The starting design was a 68-residue minibinder against a Bacillota protein containing the N-terminal domain of the replicative helicase inhibitor G39P. Every structure and binding outcome described here was computed, and nothing was measured.

Target: MQDTIIQLKALGQMPDSLTGNPAGELVSKYDELLIKVKTPLTEEEVEALIGIFPESTMYEVEWTLLHLVETYMKPELLSKYRNLISKCPSEEWRDTMKVRLDNWEKKNGRLI

Starting binder: MLSNYEIRLLKYLYDTDSENPELKERLASNPDFKILISQVDIPKSPSDFIDEKEYKAAERIIKKLEAQ

The binder's first helix laid Y5, R8, L9 and Y12 across target D31, Y59, W63 and H67. A loop carrying binder P43 through D51 ran from target L68 to W104, and the fourth helix set binder K53, E54 and A57 around target W63. Each mutant was made from, and compared with, the best design so far, called the template.

The first mutant, D48L with E54V, was a much poorer predicted binder. Binder D48 had hydrogen-bonded to target N108 and the W104 backbone, while binder E54 had rested on target W63, hydrogen-bonded to H67 and formed a salt bridge with R100. No reliable pose emerged. Hydrophobic side chains cannot replace the bonds of a carboxylate, but either swap could have been responsible.

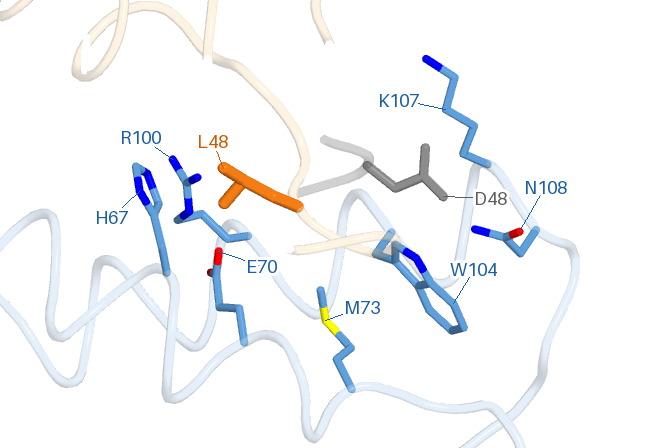
D48L near target W104, K107 and N108, with the old side chain gray, the new one orange and target residues blue. These views use one predicted model apiece and draw its polar contacts as dashes; the text follows the consensus of the predictions, so the two can differ.

Y12Q was strongly disfavored by the calculation. The glutamine still lay against target H67 and even added a hydrogen bond to it, but binder D48 lost its hold on target W104 and N108. An aromatic ring may have seated the binder in a way that a flexible amide could not.

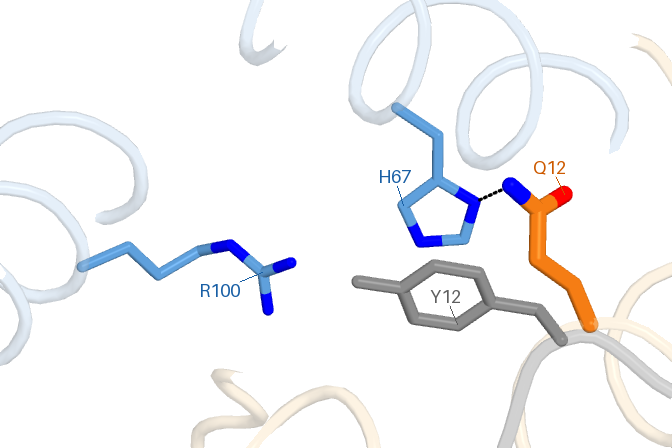
Y12Q beside target H67 and R100.

Y12F with D48E gave a better predicted binder and became the template. Phenylalanine kept a ring on target H67. Glutamate preserved the contacts with target W104 and K107, including the backbone bond, but gave up N108. Elsewhere, binder E6 reached target E60 and binder S45 reached target E70. Neither swap could be credited alone.

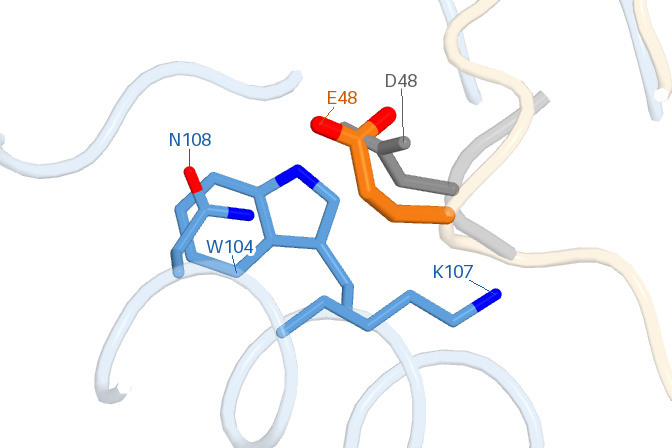
D48E beside target W104, K107 and N108.

R8I with P43R was heavily disfavored by the calculation. Binder R8 had formed a salt bridge with target D31 and a hydrogen bond with T64, whereas isoleucine only touched target I35. The new arginine left target H67 for I35 and the L34 backbone, keeping L68. Losing the charge pair was a plausible cost, though the loop swap may also have hurt.

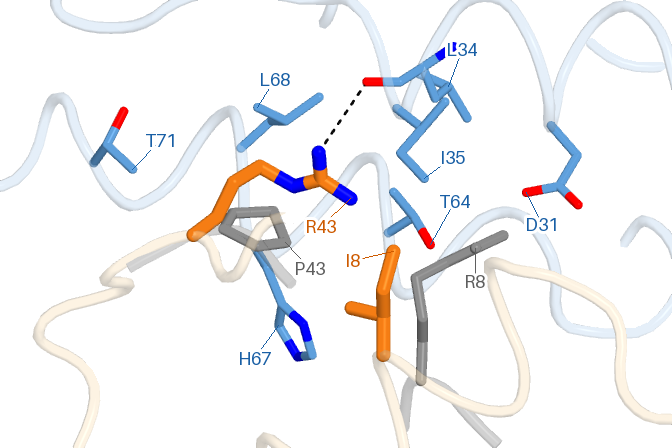
P43R and R8I among target D31, L34, I35, T64 and L68.

P43L alone produced a far poorer predicted binder. Leucine met target H67 and L68 just as proline had, but binder S45 came away from target H67 and E70, and binder E19 lost its salt bridge to target K107. The swap may have sacrificed proline's restraint on the loop without gaining a new partner.

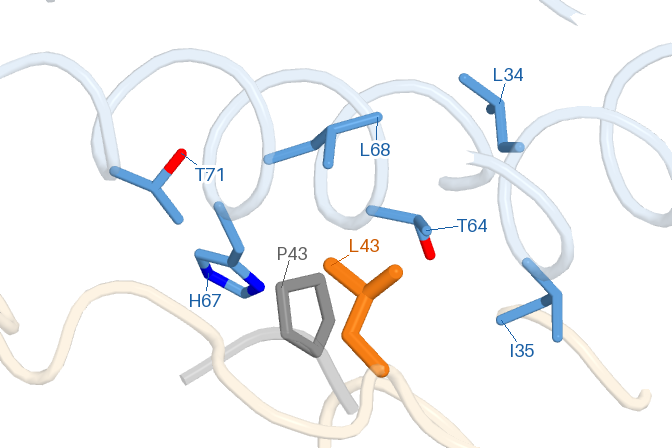
P43L near target I35, H67 and L68.

Y5R with F49M was favored by the calculation, and both swaps were carried forward. Arginine retained the tyrosine's contacts with target D31, Y59 and V61, exchanged V27 for E60, and hydrogen-bonded to the Y59 backbone. A positive charge probably suited this acidic patch. Methionine occupied the phenylalanine's site among target E70, M73, R100 and W104, without reaching L101. The pair prevailed even though binder E48 lost its backbone bond to target W104 and binder E6 sat near the like charge of target E60.

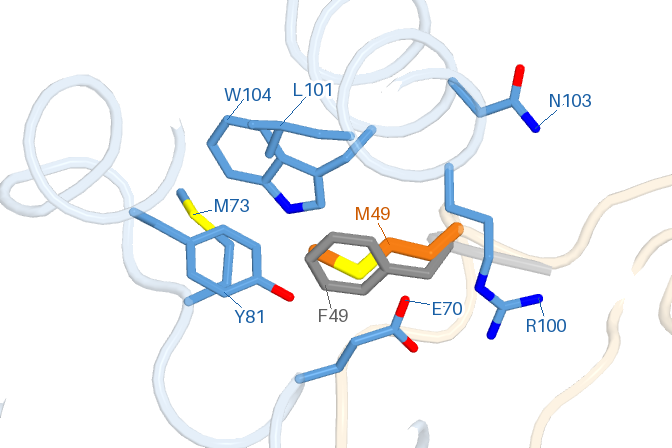
F49M among target E70, M73, R100, L101 and W104.

E6I with F12A made a much poorer predicted binder. Isoleucine removed the acid facing target E60, alanine removed the ring on target H67, and the binder could no longer be placed with confidence. Loss of the ring would fit the Y12Q result, although E6I was never tested separately.

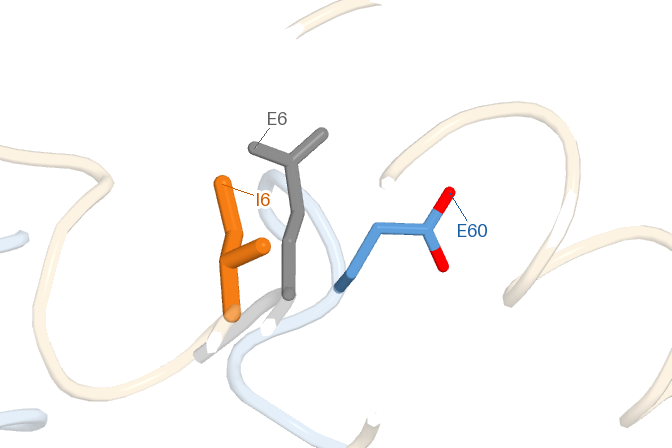
E6I opposite target E60.

The calculation strongly disfavored L9Y with E54M. Both original residues had leaned on target W63, and the mutant had no dependable pose. Tyrosine may have crowded the tryptophan, while methionine lacked the charged group that had linked target H67 and R100.

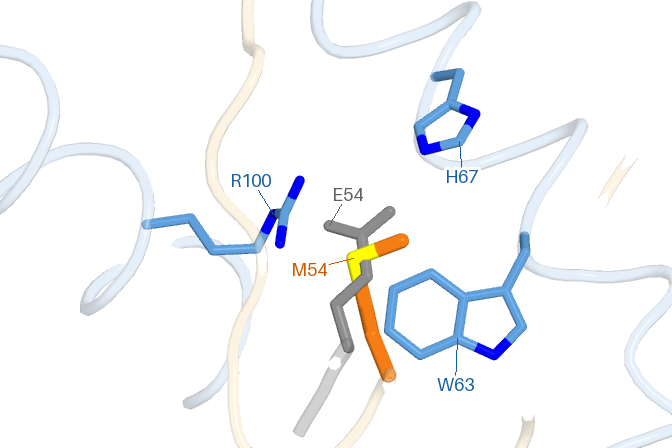
E54M beside target W63, H67 and R100.

S45Q with E54M was also a far poorer predicted binder. The small serine had fitted against target E70 and T71, and the mutant's position was too uncertain to show new contacts. Suspicion fell on the recurring loss of binder E54, though glutamine's extra length could have contributed.

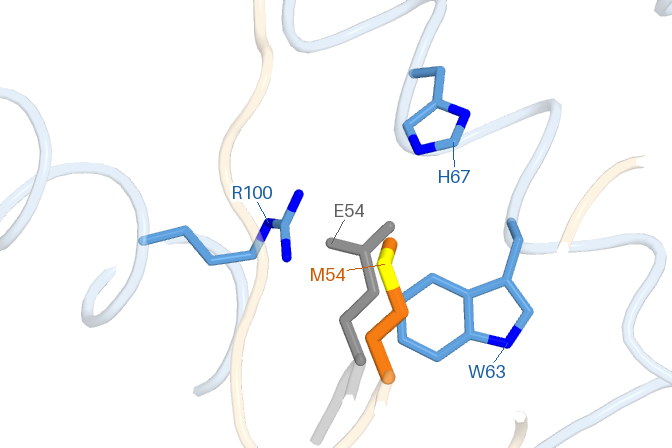
E54M, from the mutant with S45Q, near target W63, H67 and R100.

P43Y yielded a better predicted binder and became the template. Proline had by then touched only target H67. Tyrosine kept that contact, spread across target I35, T39, T64 and L68, and hydrogen-bonded to the backbone of L34, I35 and V37. Nearby, binder S45 gained a hydrogen bond to target E70, which binder P46 also met. A broad ring tipped with a hydroxyl apparently served both the nonpolar surface and the backbone beyond it, as leucine could not.

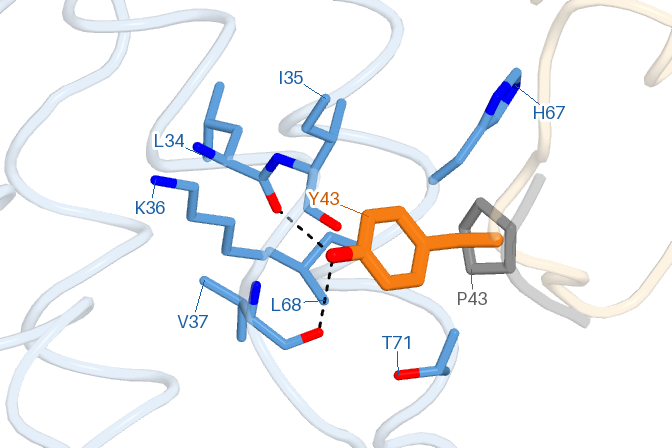
P43Y among target L34, I35, V37, H67 and L68.

Y43F with E54Y was sharply disfavored by the calculation. One swap deleted the hydroxyl facing the target backbone, and the other put a bulky neutral ring in place of the acid between target H67 and R100. With no trustworthy pose, their effects could not be separated.

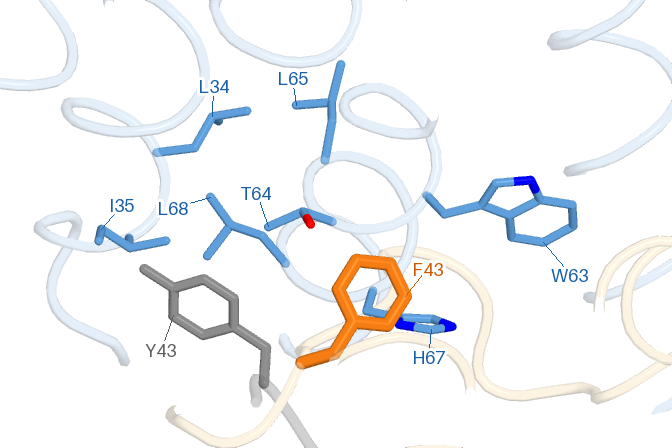
Y43F, laid onto the earlier design's pose, near target L34, I35, T64 and L68.

E19D left predicted binding about the same, and the template was kept. The shorter acid still formed the salt bridge to target K107, suggesting that this loop position had some slack in its reach.

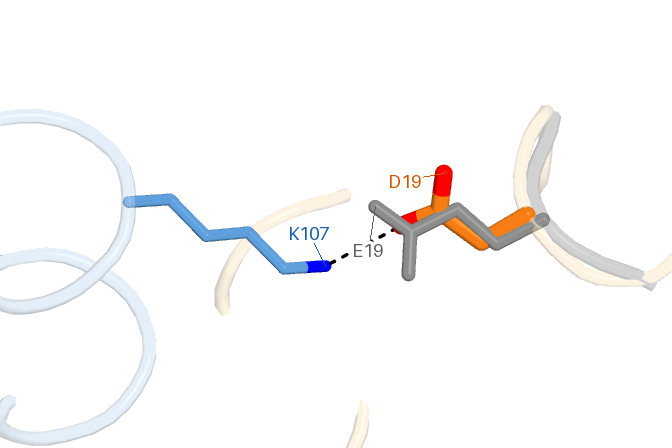
E19D opposite target K107.

F12Y with E48L was neither favored nor disfavored by the calculation, and was not adopted. Tyrosine stayed on target H67. Leucine kept target K107 and traded packing against W104 for a backbone hydrogen bond, while binder S45 lost its bond to target E70. An acid at binder position 48 thus seemed dispensable, pointing to E54V as the likelier problem in the first mutant.

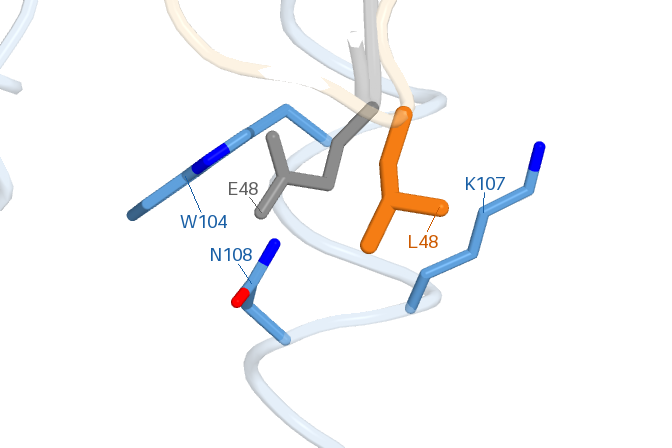
E48L beside target W104, K107 and N108.

E48Q with D51W gave a much poorer predicted binder. Glutamine left target W104 and only grazed K107. Tryptophan abandoned the aspartate's salt bridge with target R100 and lay against E92, W93 and T96, while binder M49 slid from target E70 and M73 toward V99. Since leucine had been tolerated at binder position 48, the broken salt bridge seemed the more probable cause.

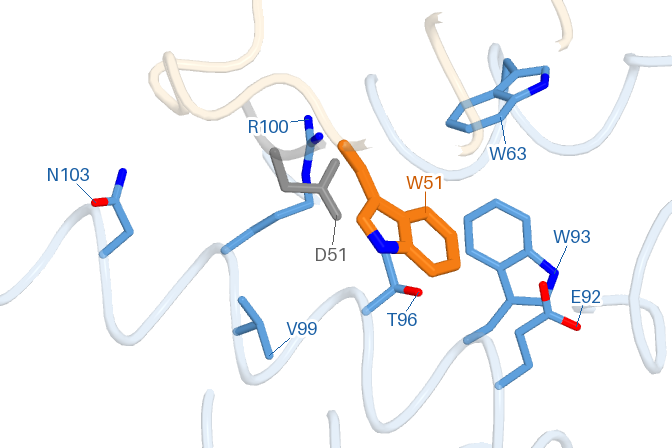
D51W near target E92, W93, T96 and R100.

A57G was disfavored by the calculation, though less severely. Alanine's methyl group had touched target W63, whereas glycine made no lasting contact, and binder E19 parted from target K107. Glycine may also have loosened the fourth helix.

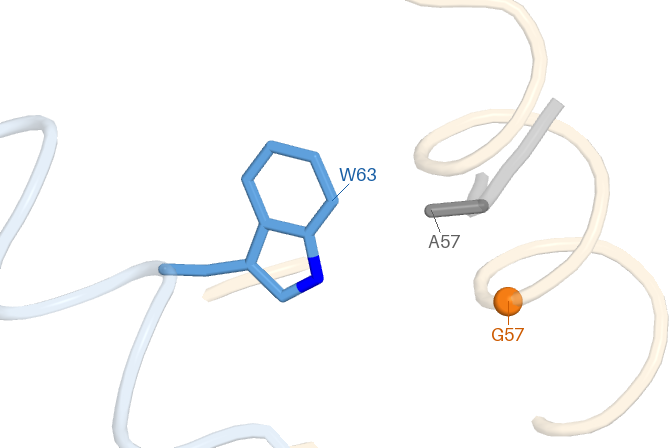
A57G beside target W63.

Y43K with D51T was a far poorer predicted binder. Lysine kept target T39, L68 and the V37 backbone, but lost the tyrosine's contacts with L34, I35, T64 and H67. Threonine still touched target R100 but could not pair with its charge. Either loss might have explained the result.

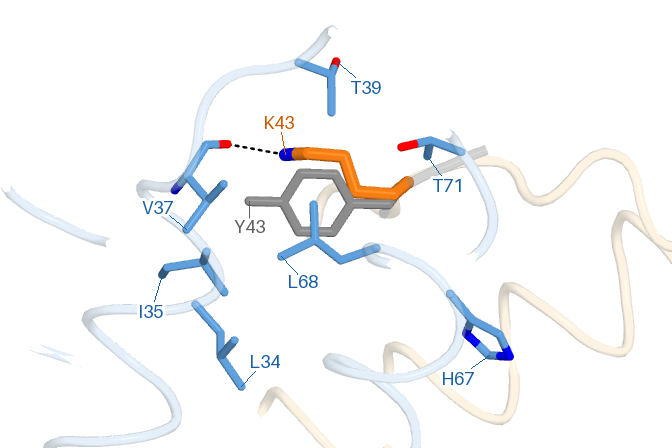
Y43K among target L34, I35, V37, T39 and L68.

The best design overall was the template established by P43Y, which also carried Y5R, Y12F, D48E and F49M. It was a far better predicted binder than the start, with a confidently modelled interface.

Final binder: MLSNREIRLLKFLYDTDSENPELKERLASNPDFKILISQVDIYKSPSEMIDEKEYKAAERIIKKLEAQ

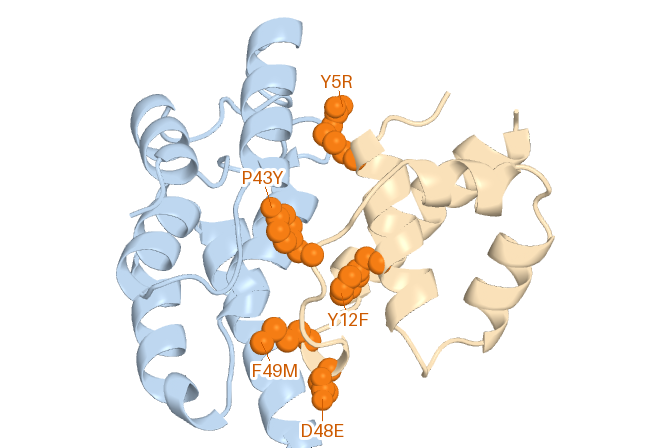
The final complex, with the target pale blue, the binder pale orange and side chains that differ from the start as orange spheres.

Against this target, the predictions favored tyrosine at binder position 43, covering target I35 and L68 while bonding to nearby backbone. It was the only gain traced to a single swap. They also favored acids at binder positions 51 and 54 around target R100, although these were only ever replaced alongside another residue. Binder position 12 did best with an aromatic ring on target H67, and position 57 preferred alanine to glycine against target W63. Binder R5 and R8 faced the acidic patch around target D31, and binder M49 sat between target M73 and W104, with R5 and M49 supported only as a pair. Binder position 19 accepted either acid, and position 48 appeared tolerant of an acid or leucine. The predictions argued against leucine or basic residues at binder position 43, removing the ring at 12, and trading the salt bridges to target D31 or R100 for uncharged side chains.